# Fitting a nanobody to a DUF5678 domain

How does a binder grip a surface where charged, polar and greasy groups lie side by side? Polar groups give up water on burial and need new partners, while hydrocarbon needs a close fit. Our target, a DUF5678 domain-containing protein from Nitrososphaeria, poses this problem across a site built from helices, strands and loops.

Target sequence: MNPQMFMDFELDKLRELKDNYKWLYSNYEVFKRNYKNQFIAIKDEVHLDNDIDLERLLQRLKQNNFNGPIAIEYIYG

Starting nanobody: EVQLVESGGGLVQAGGSLRLSCAASGFTGIINRMTWYRQAPGKEREWVAAITRLGGTNYADSVKGRFTISRDNSKNTVYLQMNSLKPEDTAVYYCNVKVIRRGYPGEEYWGQGTQVTVSS

Computed backbone of the complex, before any changes:
């Protein structure tokens, strides 16, 4: 793999993560109203899952084969 | 039009069991979170239990160990198994679902409620 292809792959991952957080914050009021004091997981403009416990959330994401950059955010009440 | 059909309520003796169901239809997208609430006469509506899209469950302290929430995604139905019922569980139980799709963070829908009465 040449260095340019490797760099392009890593930049795509960072862009995807940034876009996932952007969409999360664009809809923060909806998430605040519905998921106060919980962690939420977002990818590709989809709310994947949520939990009050981060480890349980991460475990379910892994068990369901969600991969790639996932935005995870704690929603303050 | 989204429709939620609740069933399984009724009159039961203290210590008994009931199983509530709520079937959702008429939506576009994915059913995300499914939640049960209840409201007793003269009281504010309270959250009882929730199940997330991927099956995470959470319960109000007053029902932990006695109630179990579950879902059947093939039927778009949420269940609440209520065991060891007490007179204080008497309430109208409401189903609430959140429907999502890509690009849309979701919209909530409410059922009409089903009466649960626990006699002492």
């Amino acid at each position: 793999m040449n260095p340019q292809m490797f760099m392009d792959f890593e930049l795509d991952k960072l862009r995807e993560l940034k876009d996932n957080y952007k969409w999360l914050y664009s809809n923060y009021e909806v998430f605040k109203r519905n998921y106060k004091n919980q962690f939420i997981a977002i990818k590709d403009e989809v709310h994947l899952d949520n939990d009050i416990d981060l480890e349980r959330l991460l475990q379910r994401l892994k068990q369901n084969n969600f991969n790639g950059p996932i935005a995870i955010e704690y929603i303050y009440g | 039009e989204v429709q939620l059909v609740e069933s399984g309520g009724g009159l039961v003796q203290a210590g008994g069991s009931l199983r509530l169901s709520c079937a959702a239809s008429g939506f576009t997208g994915i059913i995300n979170r499914m939640t049960w609430y209840r409201q007793a006469p003269g009281k504010e509506r309270e959250w009882v239990a929730a199940i997330t899209r991927l099956g995470g469950t959470n319960y109000a302290d007053s029902v932990k160990g006695r109630f179990t929430i579950s879902r059947d995604n093939s039927k778009n139905t949420v269940y609440l198994q209520m065991n060891s019922l007490k007179p204080e569980d008497t309430a109208v139980y409401y189903c609430n679902v959140k429907v999502i799709r890509r690009g849309y963070p979701g919209e909530e829908y409410w059922g009409q409620g089903t009466q649960v009465t626990v006699s002492s």

Numbering runs sequentially along each chain, with no antibody scheme. All structures and binding outcomes here are a model's predictions, and none is measured in an assay. Each mutant makes one edit to the incumbent, the best design so far, and is compared with it.

## L54K

L54K is expected to give a much weaker binder. In CDR2, the binder's Leu54 rests against target Asp49, Arg60, Leu61, Asn64 and Phe66. Lysine brings a charge to this partly hydrophobic pocket, which is probably costly, although the mutant has no reliable pose to inspect. Leucine stays.

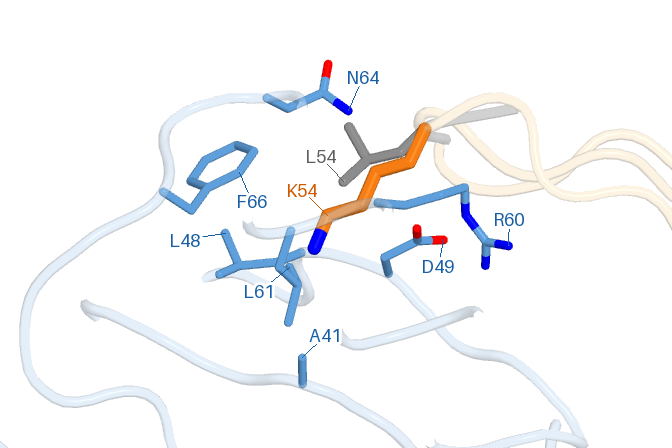
L54K overlaid on the incumbent's pose near target Asp49, Arg60, Leu61 and Phe66, with the old side chain gray, the new one orange and target residues blue. Throughout, dashed lines are the polar contacts of just the one model drawn; the text counts only contacts that most of the models share.

## N58T

With N58T, we expect a weaker binder, so the edit is dropped. Asn58 in CDR2 only grazes target Ile52, and threonine grazes target Arg56 instead. Such faint contacts do not explain the loss.

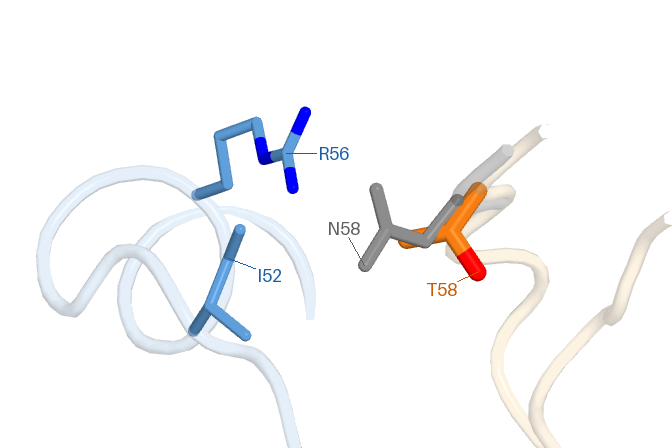
N58T beside target Ile52 and Arg56.

## G56D

The G56D mutant is expected to bind far more weakly, and it cannot be placed with confidence. Gly56 in CDR2 just brushes target Arg60. Aspartate might seem a natural partner for that arginine, but target Asp49 and Asp51 are also nearby. Charge repulsion, crowding or the loss of glycine's backbone freedom could each be responsible.

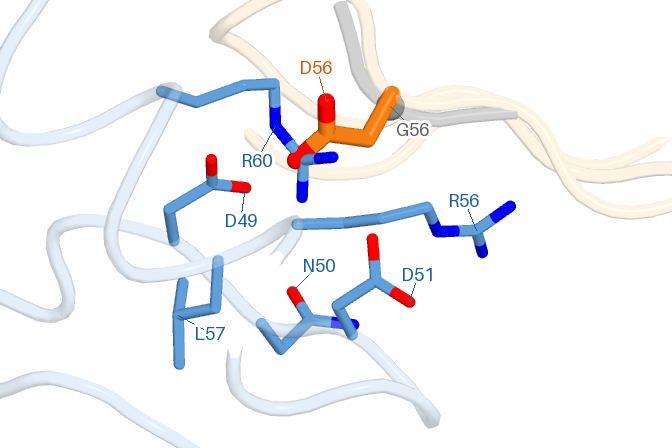
G56D overlaid on the incumbent's pose, with target Asp49, Asp51, Arg56 and Arg60.

## T52N

T52N also makes a much weaker predicted binder. The binder's Thr52, in CDR2, hydrogen-bonds to target Asp49 and lies against Asn50. Asparagine can donate hydrogen bonds too, but its longer, flat amide may not suit the geometry that a short hydroxyl serves. No dependable pose emerges, and threonine stays.

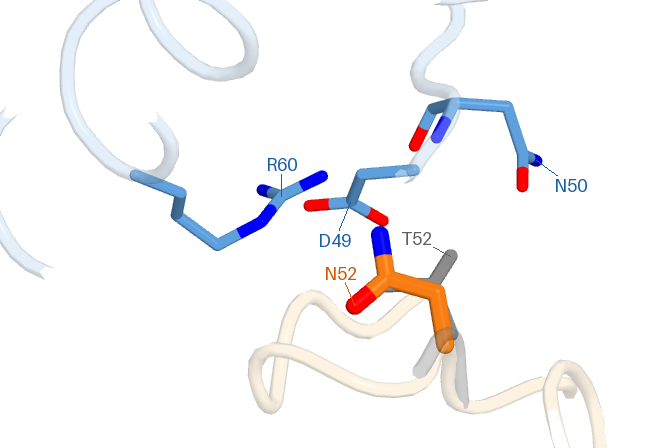
T52N overlaid on the incumbent's pose, with target Asp49, Asn50 and Arg60.

## R33H

For R33H, expected binding is essentially unchanged. Arg33 in CDR1 hydrogen-bonds to the backbone of target Asn34, whereas histidine leans on target Tyr35. Elsewhere, binder Asn58 gains packing on target Ile52, and binder Lys98 on target Asn34. The new packing plausibly offsets the lost bond. With no advantage to the mutant, the incumbent keeps arginine.

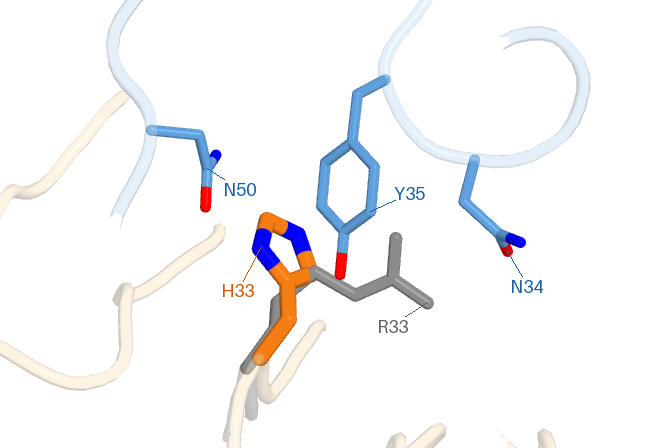
R33H with target Asn34, Tyr35 and Asn50.

## Y104M

A weaker binder is expected from Y104M. Tyr104 in CDR3 makes only glancing contact with target Trp23 and Glu45, yet the methionine mutant has no trustworthy pose. The contacts offer little explanation, though the ring may help shape its own loop. Tyrosine is retained.

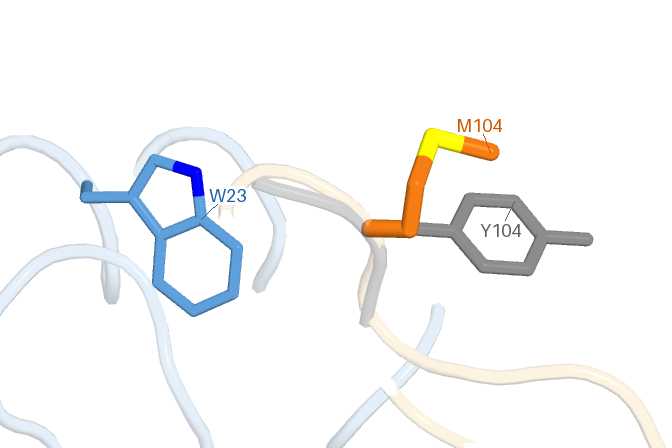
Y104M near target Trp23.

## L54D

L54D is expected to be a weaker binder, though the drop is smaller than with lysine. Aspartate could in principle pair with target Arg60, but it would also sit near Asp49 and offer little to Leu61 and Phe66. Its pose is uncertain. Since both charges fare poorly, the likely shared problem is the loss of leucine's nonpolar surface.

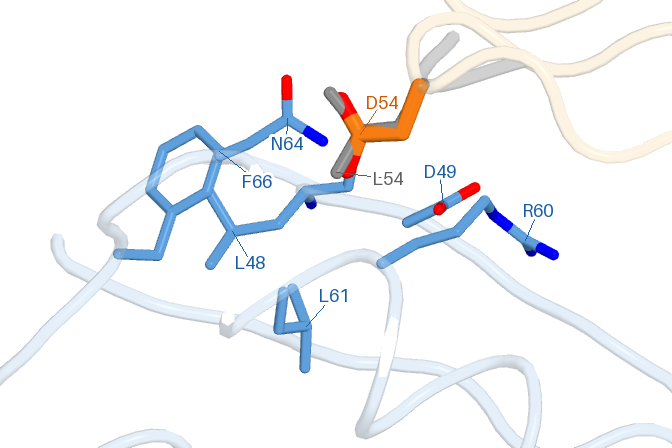
L54D overlaid on the incumbent's pose, with target Asp49, Arg60, Leu61 and Phe66.

## L54N

Expected binding falls steeply with L54N, again without a reliable pose. Asparagine is neutral and roughly leucine's shape, so net charge cannot be the whole story. All three substitutions suggest that the pocket by target Leu61 and Phe66 prefers hydrocarbon. The starting design remains the incumbent.

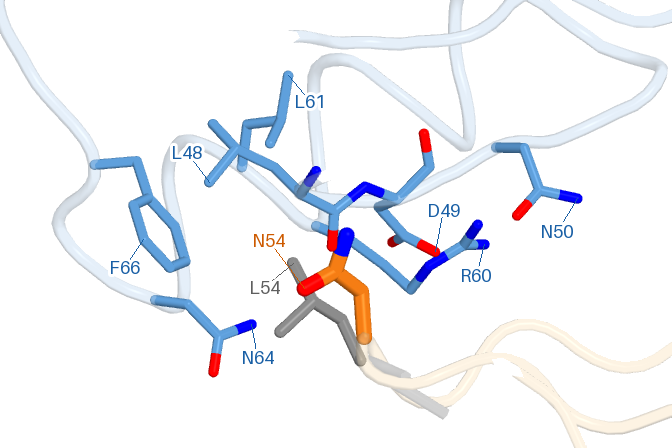
L54N overlaid on the incumbent's pose, with target Leu48, Asp49, Leu61 and Phe66.

## R102H

The prediction for R102H is a far weaker binder. Arg102 in CDR3 lies against target Val46 and hydrogen-bonds to the backbone of Asp44. Histidine is shorter and mostly neutral, so it probably cannot supply the same reach or complement the acidic Asp44 and Glu45. The model finds no convincing placement, and arginine stays.

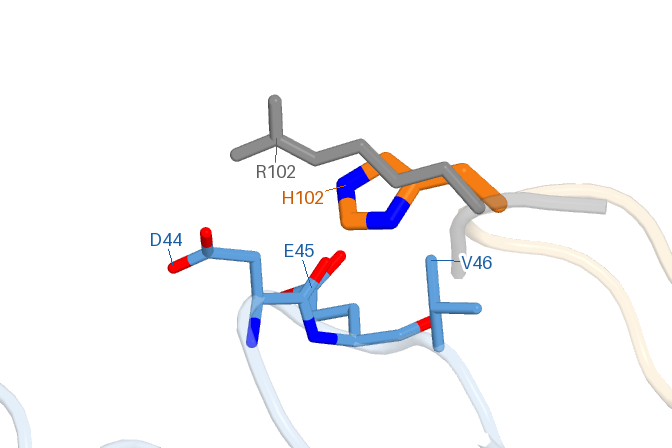
R102H overlaid on the incumbent's pose, with target Asp44, Glu45 and Val46.

## E108D

E108D is expected to be a stronger binder, and it becomes the incumbent. This CDR3 residue hardly meets target Asn34, whether as glutamate or aspartate. The new contact appears elsewhere, as binder Lys98 gains a hydrogen bond to Asn34. Shortening the acid by one methylene may help position that lysine, which would make the benefit indirect.

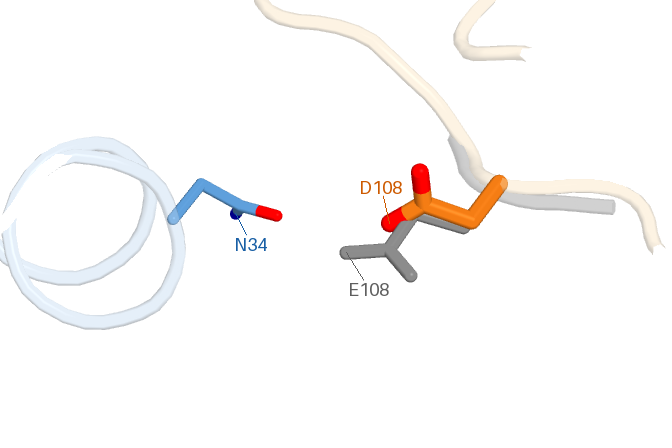
E108D beside target Asn34.

## R102Q

On the Asp108 background, R102Q is expected to bind much more weakly. In this incumbent, Arg102 still rests on target Val46 but shows no hydrogen bond to Asp44, so that bond alone is unlikely to explain its value. Glutamine has less reach and no positive charge, and either could matter. The mutant's pose is unresolved.

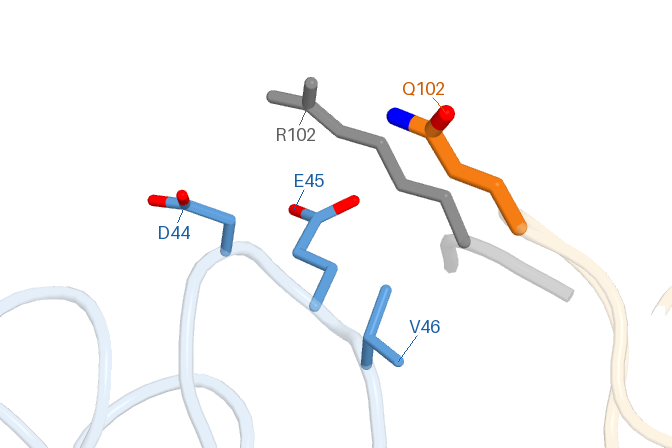
R102Q overlaid on the incumbent's pose, with target Asp44, Glu45 and Val46.

## K98Y

K98Y yields a much weaker predicted binder and is set aside. Lys98 in CDR3 hydrogen-bonds to target Asn34 and presses against both Asn34 and Tyr35. A rigid aromatic ring may fit poorly where a flexible, charged chain reaches its partner, but there is no dependable pose to confirm this.

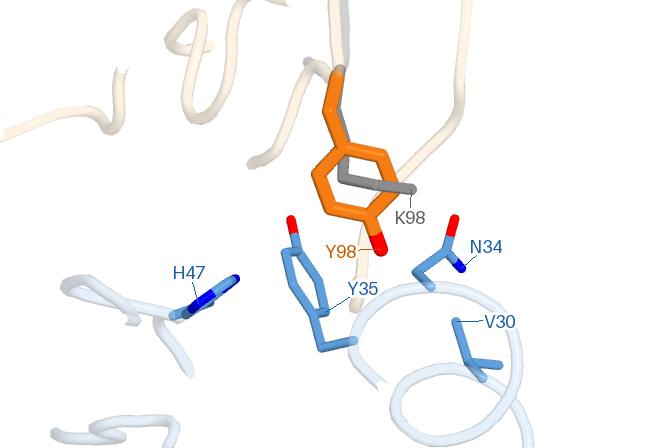
K98Y among target Val30, Asn34, Tyr35 and His47.

## R102N

We expect a far weaker binder from R102N as well. Asparagine is shorter still than glutamine and could struggle to cover target Val46, though its placement is uncertain. Histidine, glutamine and asparagine all give up both length and a dependable positive charge, so these mutants cannot tell us which matters more. Arg102 stays.

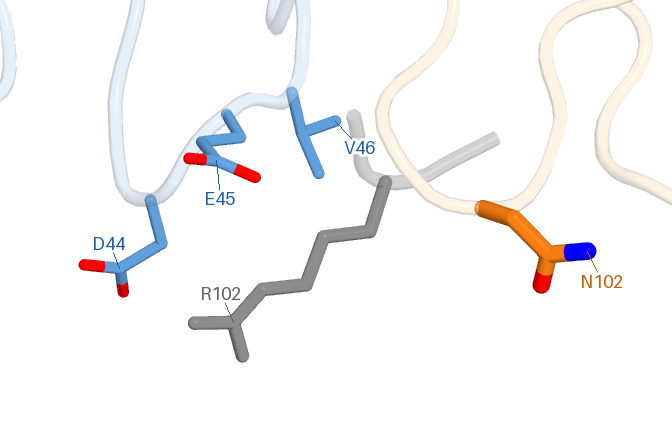
R102N overlaid on the incumbent's pose, with target Asp44, Glu45 and Val46.

## K98R

With K98R, the nanobody is expected to be a stronger binder. Arginine keeps the hydrogen bond and packing with target Asn34 while losing the packing on Tyr35, so the contacts alone do not account for the gain. Unlike tyrosine, it preserves a flexible, positive side chain, and its guanidinium may offer better bonding geometry. The incumbent now carries Arg98 and Asp108.

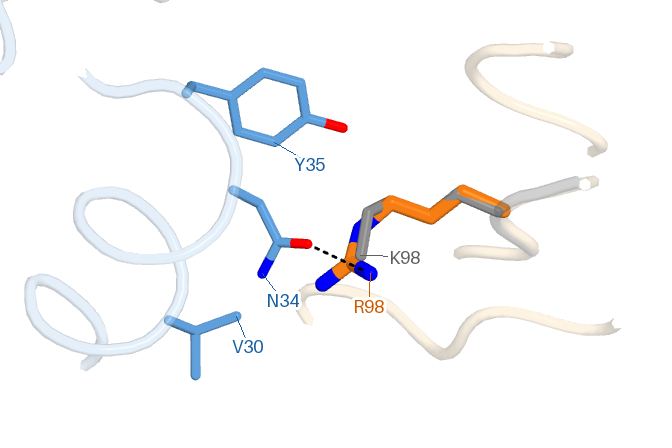
K98R with target Val30, Asn34 and Tyr35.

## G55P

The G55P mutant is expected to be a much weaker binder. Gly55 in CDR2 lightly touches target Arg60. With proline, the pose shifts and the backbone at this position hydrogen-bonds to target Asn64.

CDR1 changes partners too. Binder Asn32 trades its hydrogen bond to target His47 for one to the Leu48 backbone. Binder Arg33 leaves target Asn34 and Tyr35, gaining a salt bridge to Asp49 and a hydrogen bond to the Asn50 backbone. Proline probably distorts a turn that suits glycine, at a cost the new bonds do not repay. Glycine stays.

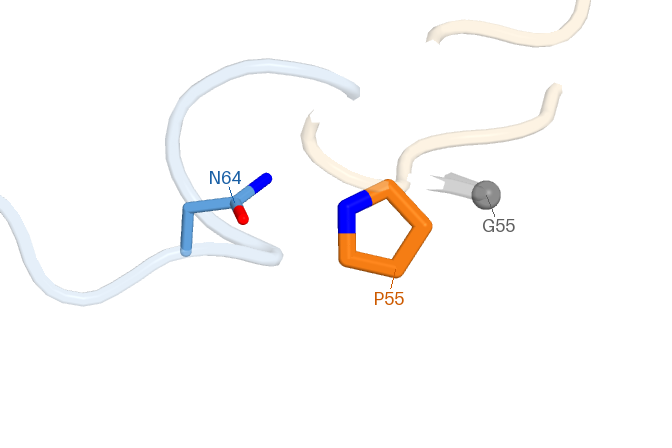
G55P near target Asn64, with the old binder overlaid on the new pose.

## R53P

R53P is expected to give a stronger binder, and it becomes the incumbent. Arg53 in CDR2 hydrogen-bonds to the backbone of target His47, whereas proline nestles against target Leu48 and Asp49. Meanwhile, binder Asn32 moves its hydrogen bond from the side chain of His47 to that residue's backbone. The strand thus keeps a polar partner and gains packing, and proline may also steady the loop.

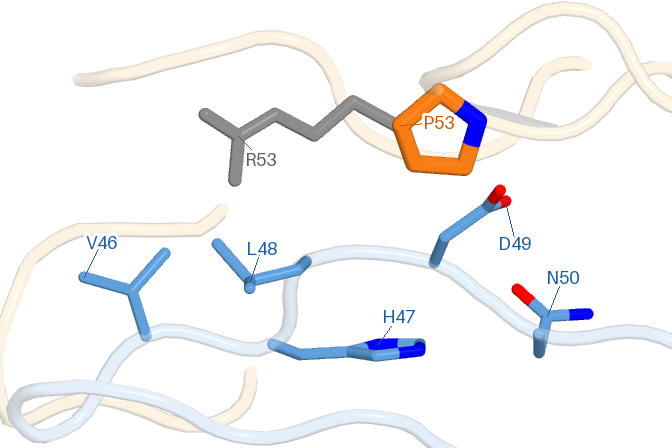
R53P along target Val46, His47, Leu48, Asp49 and Asn50.

## The resulting design

The best design carries E108D, K98R and R53P. It is expected to be a much stronger binder than the start, and its interface is modelled with confidence.

Final nanobody: EVQLVESGGGLVQAGGSLRLSCAASGFTGIINRMTWYRQAPGKEREWVAAITPLGGTNYADSVKGRFTISRDNSKNTVYLQMNSLKPEDTAVYYCNVRVIRRGYPGEDYWGQGTQVTVSS

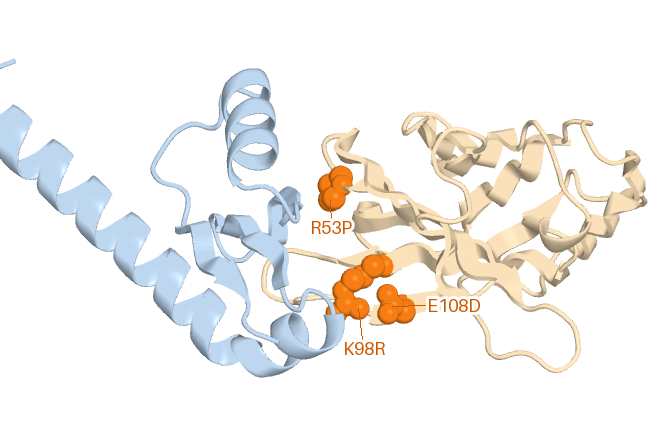
The final complex, with the target pale blue, the binder pale orange and the side chains changed by R53P, K98R and E108D as orange spheres.

## What this target wants

In CDR2, the predictions favor a small hydroxyl at 52 to bond with target Asp49, proline at 53 against target Leu48 and Asp49, and hydrophobic leucine at 54 in the pocket by target Phe66. They favor keeping glycine at 55 and 56, and asparagine at 58.

Around target Asn34 and Tyr35, they favor long, positive arginine at 98, which contacts both in the final model, with the shorter acid at 108. Binder Asn32 and Arg33 add hydrogen bonds here, although histidine does about as well at 33.

Along target residues 44 to 47, they favor arginine at 102. Binder Ile100 covers target His47, Gly103 pairs backbone to backbone with target Glu45, and Pro105 sits against target Trp23, Asn27, Val30 and Phe31. These three binder residues are never edited, so their preferences remain untested.

The predictions argue against polar or charged side chains at 54, shorter neutral ones at 102, asparagine at 52, proline at 55, aspartate at 56, tyrosine at 98 and methionine at 104. Even positions that scarcely touch the target can change predicted binding, so light contact is a poor guide to which edits are safe.